# Substitutions in a nanobody against a YtkA-like domain

The target, from a YtkA-like domain-containing protein of a viral metagenome: MANSYLKGQTIKIEGRFSENGTAVDPAIVYVRTLNPANVAVDHAYGALPNDVTKVAAGHYRYDLLLDVSGTWTYRVEGAGTHVTAMEGVVTAHAPAWALW

The starting binder, a nanobody (VHH): QVQLQESGGGLVQAGGSLRLSCAASGSVFSRGFIGWYRQAPGKQREFVAISNDVVPSYAGSVKGRFTISRDNAKNTVYLQMNSLEPEDTAVYYCNVQLFGSQYWGQGTQVTVSA

Predicted complex (target, then binder):
């Protein structure tokens, strides 16, 4: 099953970085999101508003509010000393039993 | 379509300063992480500094002496190198990292004499 959620849910976007099985912290960690209306937003670890958190060595998290119905794309990037990227796709659906 | 052009290298006495420049294409500049690496003769290429729109990061050996900055109007990233030491002698490479891929400039020589 693809990652399917209801509009209004918050999901956890996680990035895990390792080298040879050992957790590593890249010099830069970014979470980039693209909402269904093609609005892109970048979230940097260590920058205000501090919405990317380090859970443990090599483990980062961003809580994404799916406030628009449709397909969301996200990327988690490490840059500088450890260069990598991963991406995912999730779908937010309008509630089947909205105000009717 | 990634194009990087470094400039600003040269010979300088210890304690002196240089500013390196790296011009990048507009789409690369706005979305990529642009930074600097260096390689001294006989050594592996090492990380120096990397910039984004928010938080720069530095190698420990250059922190406090080097400053990375951006000029968004010129799509250019600068490395201001102060208090240079002979150990900073290397070819300095501009690098852009975009979506996990890396792209390199040709390099510019920095030589610090005692």
């Amino acid at each position: 099953m693809a990652n399917s959620y209801l509009k209004g849910q918050t999901i956890k976007i996680e990035g895990r970085f390792s080298e040879n099985g050992t957790a590593v912290d890249p010099a830069i960690v970014y979470v980039r999101t693209l909402n269904p209306a093609n609005v892109a937003v970048d979230h940097a670890y260590g920058a205000l508003p501090n919405d990317v958190t380090k859970v443990a060595a090599g483990h980062y998290r961003y809580d994404l509010l799916l406030d628009v119905s449709g397909t969301w794309t996200y990327r988690v990037e490490g840059a500088g000393t450890h260069v990598t990227a991963m991406e995912g796709v999730v779908t937010a659906h309008a509630p089947a039993w909205a105000l009717w | 379509q990634v194009q990087l052009q470094e400039s600003g290298g040269g010979l300088v006495q210890a304690g002196g300063s240089l500013r390196l420049s790296c011009a990048a294409s507009g789409s690369v500049f706005s979305r990529g992480f642009i930074g600097w690496y260096r390689q001294a003769p006989g050594k592996q290429r090492e990380f120096v500094a990397i910039s984004n729109d928010v938080v720069p990061s530095y190698a420990g050996s250059v922190k406090g002496r080097f400053t990375i900055s951006r000029d968004n109007a010129k799509n250019t990233v600068y490395l201001q190198m102060n208090s240079l030491e002979p150990e900073d002698t290397a070819v300095y490479y501009c690098n852009v990292q975009l979506f996990g891929s890396q792209y390199w400039g040709q390099g510019t020589q920095v030589t610090v004499s005692a």

The site spans a face of the target's strands and the adjoining loops. Target A27, I28, Y30 and A79 form a mostly nonpolar patch, near a loop carrying G80, T81 and V83, while R32, D42, R75 and E77 supply charge.

Residues are numbered sequentially along each chain, not by an antibody scheme. All structures and binding changes here are computed predictions, not laboratory observations. Each mutant is made from and compared with the template, the best design so far.

## F33→I + V54→A

Q: Is F33→I + V54→A predicted to raise binding?

A: No, it is predicted to lower it. Binder F33, in CDR1, lies against target I28, Y30, E77 and A79, and binder V54, in CDR2, meets target A47. The mutant cannot be placed reliably on the target. Both side chains shrink, which may cost nonpolar contact, but their effects cannot be separated.

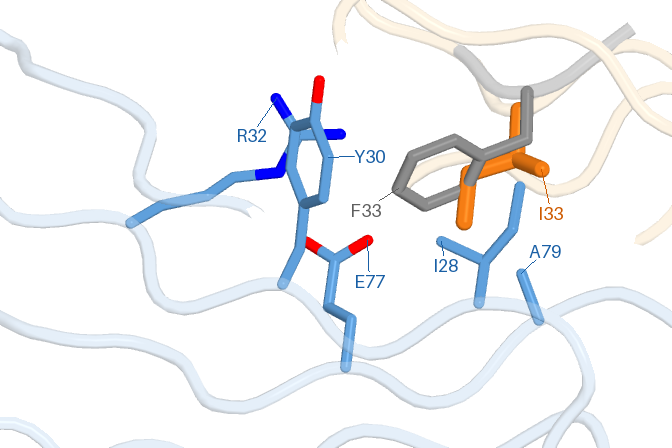
F33→I overlaid on the template's pose near target I28, Y30, E77 and A79, with the old side chain gray, the new one orange and target residues blue. Each close-up shows one of several predicted models, with close polar atoms joined by dashes; the text counts only contacts that most of the models share.

## F99→Y

Q: Is binding impaired by F99→Y?

A: No, predicted binding is preserved. Binder F99, in CDR3, rests against target R75. Tyrosine keeps that contact and adds a hydrogen bond to the same arginine, perhaps gaining little because water serves as a partner equally well. The template keeps phenylalanine.

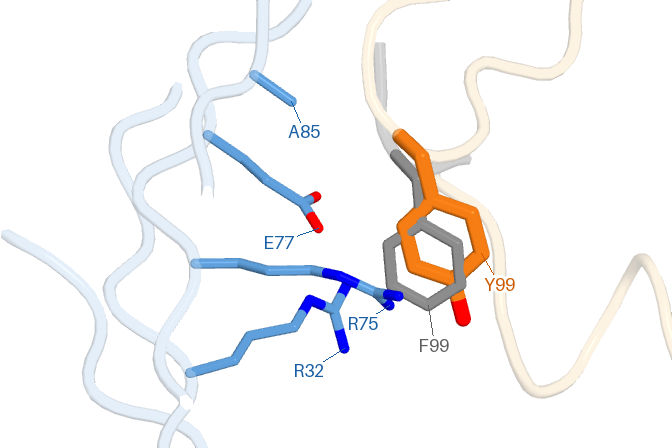
F99→Y beside target R32, R75, E77 and A85.

## S57→L

Q: Is binding better after S57→L, or not?

A: It is predicted to be worse. Binder S57, a small polar residue in CDR2, sits against target A27. With leucine there, no dependable binding arrangement emerges, so this spot may lack room for a larger side chain.

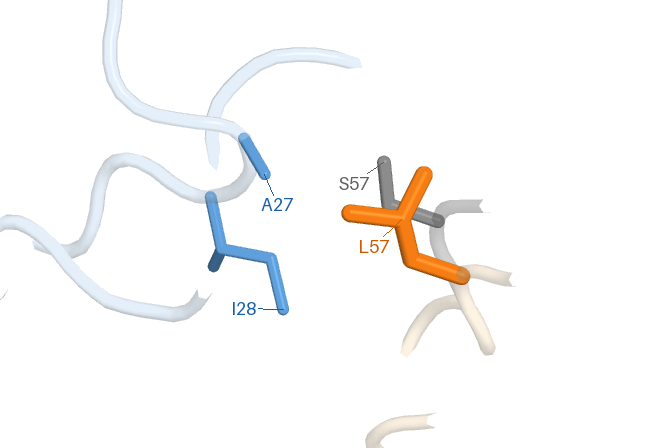
S57→L beside target A27 and I28.

## F33→Y + S57→L

Q: What verdict would you give F33→Y + S57→L for binding the target?

A: Unfavourable; computed binding goes down. Tyrosine adds a hydroxyl to the binder ring covering target I28, Y30 and A79, while leucine again replaces the serine beside target A27. The new contacts are uncertain. Since S57→L is harmful alone, this says little about the tyrosine.

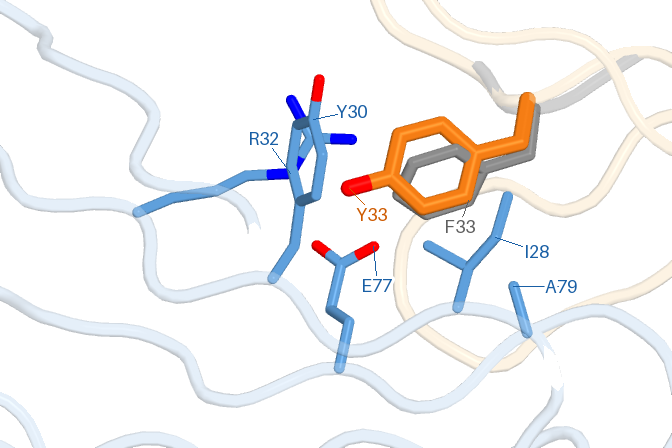
F33→Y overlaid on the template's pose near target I28, Y30, E77 and A79.

## R31→Y + Q97→G

Q: If R31→Y + Q97→G went into the binder, would the complex be more or less stable?

A: Less stable, as modelled. Binder R31, in CDR1, forms a salt bridge with target D42 and a backbone hydrogen bond to the like-charged target R32. Binder Q97, in CDR3, touches target A79 and V83 and hydrogen-bonds to the backbone of target G80. The mutant gives up the arginine's charge and the whole glutamine side chain, and either loss could explain why it finds no clear placement.

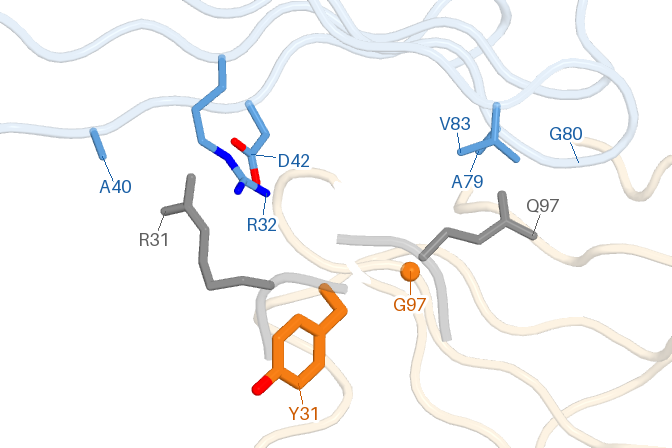
R31→Y + Q97→G near target R32, D42, A79, G80 and V83.

## R31→W + Q97→L

Q: How would R31→W + Q97→L change the binder's engagement with the target?

A: It weakens predicted engagement, leaving the mutant's position unresolved. Tryptophan cannot form a salt bridge with target D42, and leucine, though close to glutamine in size, has no amide to offer target G80. Nonpolar bulk seems a poor replacement for at least one of these polar groups.

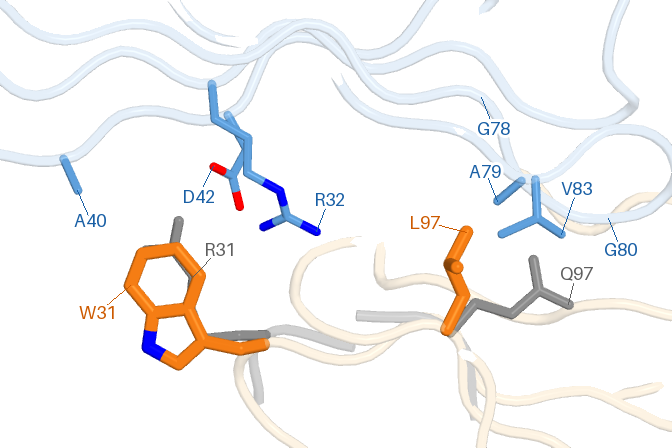
R31→W + Q97→L overlaid on the template's pose near target R32, D42, G80 and V83.

## F33→Q + S57→N

Q: Does F33→Q + S57→N raise binding?

A: It doesn't; expected binding falls. A flexible polar chain replaces the binder's ring over target I28 and Y30, and a larger amide replaces the serine beside target A27. Lost packing and crowding are both plausible, but there is no trustworthy complex to distinguish them.

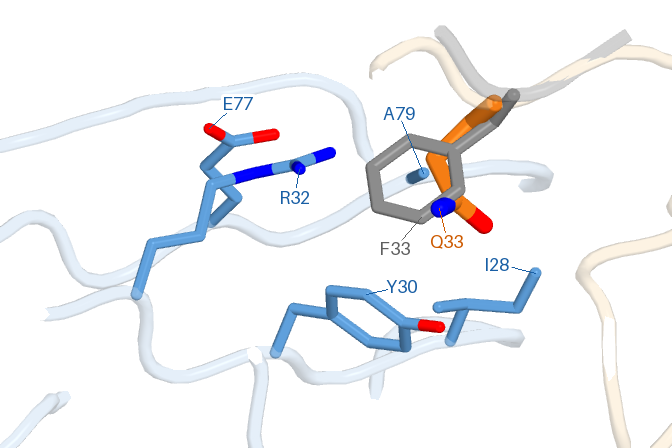
F33→Q overlaid on the template's pose near target I28, Y30, E77 and A79.

## Q102→K

Q: Is binding impaired by Q102→K?

A: Yes, it is predicted to be impaired. Binder Q102, in CDR3, leans on target V83, whereas the lysine mutant has no well-defined fit. A positive charge may be less welcome beside that nonpolar valine than a neutral amide. The starting design is still the template.

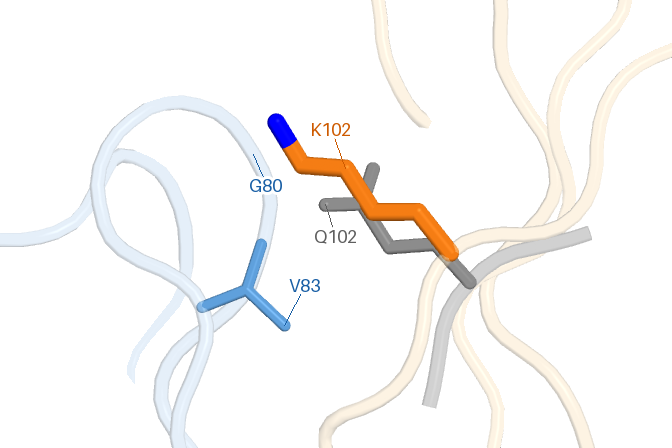
Q102→K beside target G80 and V83.

## G32→A

Q: Is binding better after G32→A, or not?

A: Better, according to the prediction. Neither glycine nor alanine at this CDR1 position keeps lasting contact with the target, so direct contacts do not explain the gain. Alanine restricts the backbone and may steady the loop carrying binder R31 and F33. This mutant becomes the template.

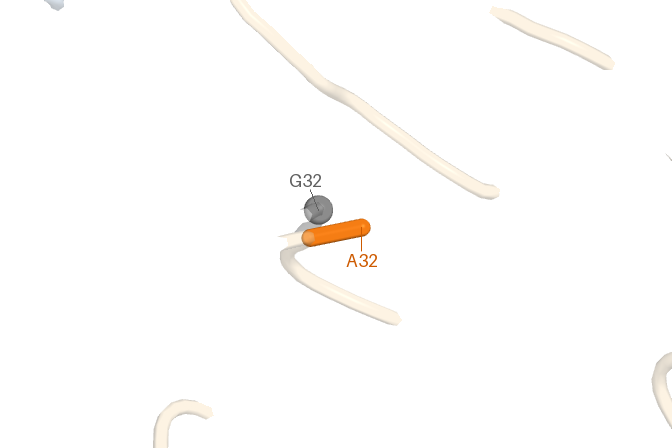
G32→A, with no target residue close enough to be drawn.

## Q97→E + S101→A

Q: What is the verdict on Q97→E + S101→A?

A: Strongly unfavourable; predicted binding drops sharply. Binder Q97 still bonds to the backbone of target G80, while binder S101, also in CDR3, has no regular partner. The mutant's contacts cannot be assigned. Glutamate keeps glutamine's shape but adds charge and cannot donate a hydrogen bond, making it the likelier cause, though neither substitution is tested alone.

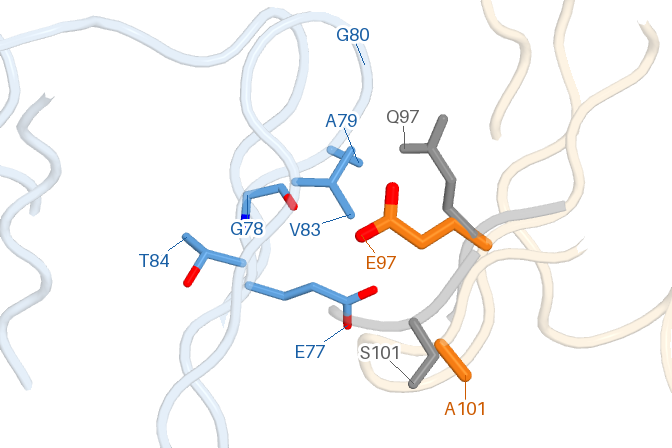
Q97→E + S101→A overlaid on the template's pose near target E77, A79, G80 and V83.

## N52→Y + Q97→E + F99→L

Q: With N52→Y + Q97→E + F99→L, would the complex be more or less stable?

A: Far less stable in the prediction, with no settled geometry. In this template, binder N52 in CDR2 touches target I28, and binder F99 lies against target R32 and R75 while its backbone bonds to target E77. Tyrosine adds bulk and leucine removes a ring. Q97→E recurs from the previous mutant, again casting suspicion on a lost bond to target G80, although the other substitutions may contribute.

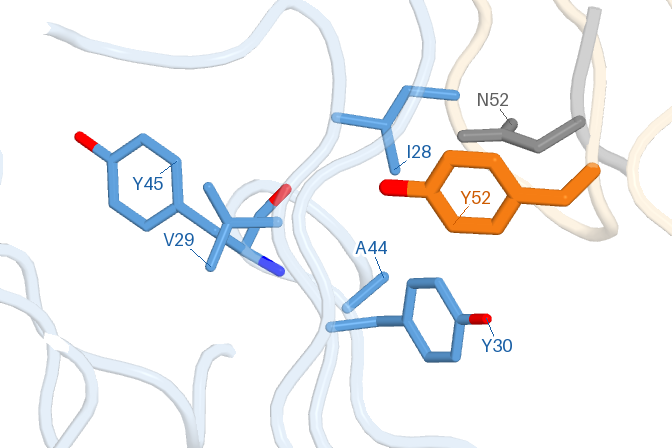
N52→Y near target I28, Y30 and A44.

## F33→E + Q97→R + S101→V

Q: How would F33→E + Q97→R + S101→V change engagement with the target?

A: It greatly weakens modelled engagement. Glutamate puts a charge where the binder's ring covers the nonpolar patch, arginine brings a long charged chain toward target G80 and V83, and valine replaces a serine that makes no lasting contact. No convincing complex forms, possibly because burying either charge is costly.

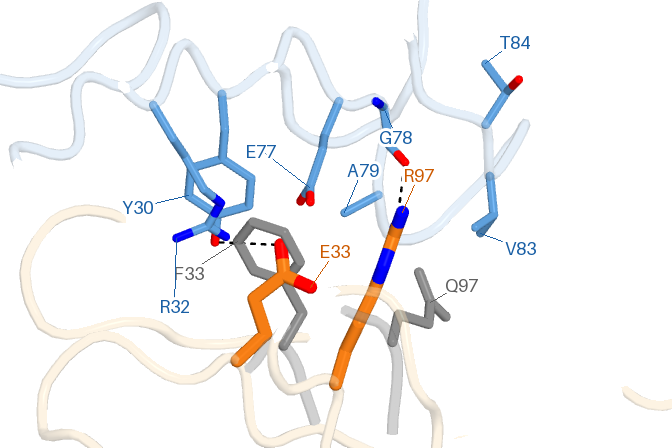
F33→E + Q97→R near target Y30, E77, A79 and V83.

## R31→S + F99→S + G100→A

Q: Does R31→S + F99→S + G100→A raise binding?

A: It doesn't; predicted binding is about flat. Binder S31 only grazes target R32, and the salt bridge to target D42 is gone. In CDR3, binder S99 hydrogen-bonds to target R75 in place of the ring's packing, and binder A100 settles against target T84, which glycine merely brushed.

Elsewhere, binder V54 shifts from target A47 to Y30, binder N52 leaves target I28, and binder S57 bonds to the backbone of target A27. Gains may offset losses, and neither binder R31 nor F99 appears indispensable. The template is unchanged.

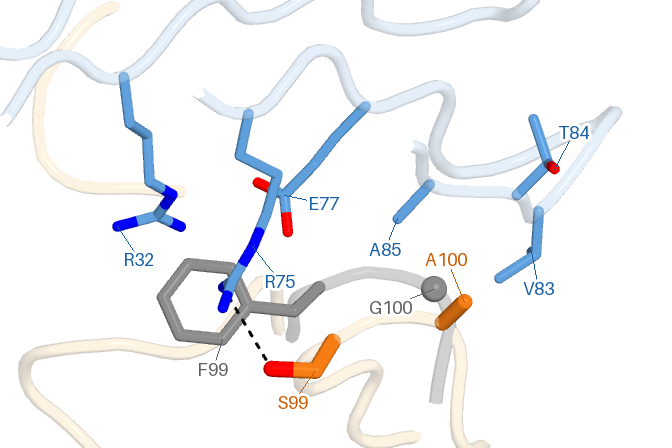
F99→S + G100→A near target R32, R75, E77 and T84.

## V54→R + F99→G + S101→L

Q: Is binding impaired by V54→R + F99→G + S101→L?

A: Not at all; it is predicted to be enhanced. Binder R54 trades valine's contact with target A47 for a hydrogen bond to the backbone of target D42. Binder G99 loses the packing against target R32 and R75 but keeps the backbone bond to target E77, and binder L101 just brushes target V83. Binder N52 leaves target I28 and hydrogen-bonds to target Y30.

Arginine's long reach toward an acidic residue may help, but no substitution can take sole credit. All three enter the template.

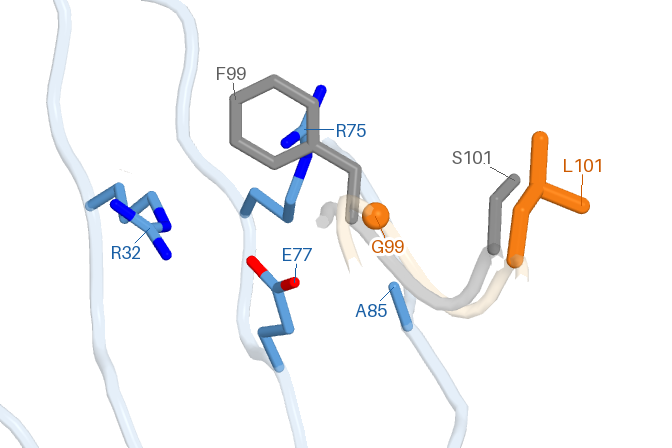
F99→G + S101→L near target R32, R75, E77 and A85.

## S57→Y + Q97→F

Q: Is binding better after S57→Y + Q97→F, or not?

A: It is computed to be far worse. Large rings replace the binder's serine beside target A27 and its glutamine bonded to target G80, and the mutant cannot be positioned with confidence. Crowding, a lost hydrogen bond, or both would agree with earlier mutants at these positions.

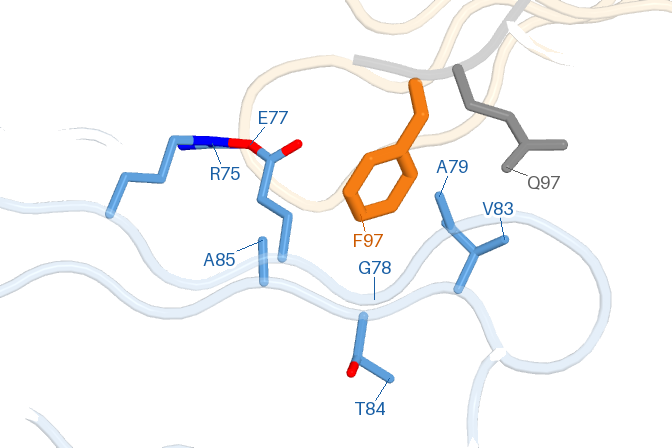
Q97→F near target E77, G78, A79 and V83.

## I50→V + P56→A

Q: What verdict would you give I50→V + P56→A?

A: Strongly favourable; predicted binding goes up by a large margin. Both positions lie in CDR2. Binder V50, though smaller, keeps isoleucine's contacts with target I28, A79 and G80, and binder A56 skims target I28, where proline had no lasting contact. Neighbouring binder V55 now nestles against target I28, Y30 and A44, while binder R31 loses its salt bridge to target D42.

Trimming the side chain, removing proline's constraint, or both may let CDR2 fit the nonpolar patch more closely. Both substitutions are kept.

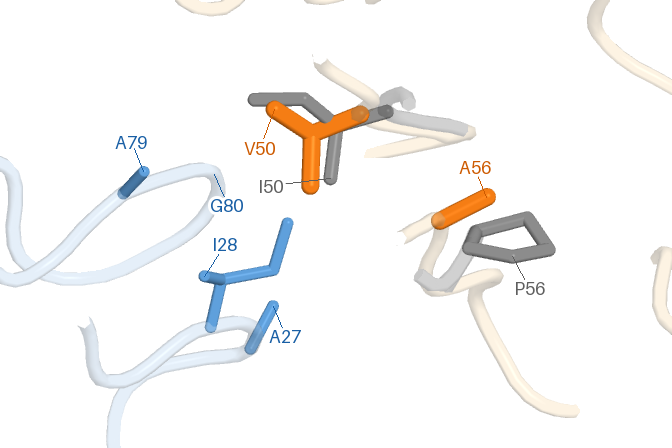
I50→V + P56→A near target A27, I28, A79 and G80.

## G32→A + I50→V + V54→R + P56→A + F99→G + S101→L

The best design overall carries these substitutions: QVQLQESGGGLVQAGGSLRLSCAASGSVFSRAFIGWYRQAPGKQREFVAVSNDRVASYAGSVKGRFTISRDNAKNTVYLQMNSLEPEDTAVYYCNVQLGGLQYWGQGTQVTVSA

It is predicted to bind far better than the starting nanobody, and its interface is modelled with confidence.

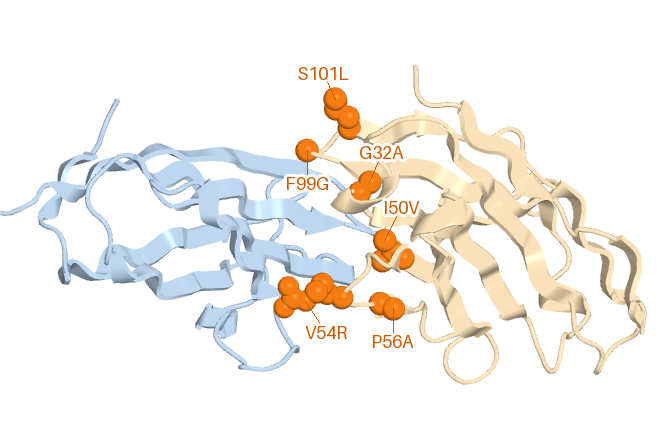
The whole final complex, with the target pale blue, the binder pale orange and side chains that differ from the start as orange spheres.

## What this target wants from a binder

The predictions favour nonpolar cover over target A27, I28, Y30 and A79, supplied by the binder's aromatic F33 and framework F47 and its compact V50 and V55. They also favour neutral hydrogen-bonding groups at the backbone of target G80, supplied by binder Q97 and framework Y37.

Around this core, the best model pairs binder N52 with target Y30, small polar S57 with target A27, and neutral Q102 with target V83. The salt bridge to target D42 comes from binder R54, while binder R31 is left near the like charge of target R32. Binder position 99 bonds to target E77 through its backbone and seems to need no ring. Small substitutions with little direct contact, such as G32→A, can also improve predicted binding.

The predictions argue against bulk at binder position 57 and lysine at 102. They also discourage replacing binder F33 or Q97: every mutant that does so fares worse, though always alongside other substitutions.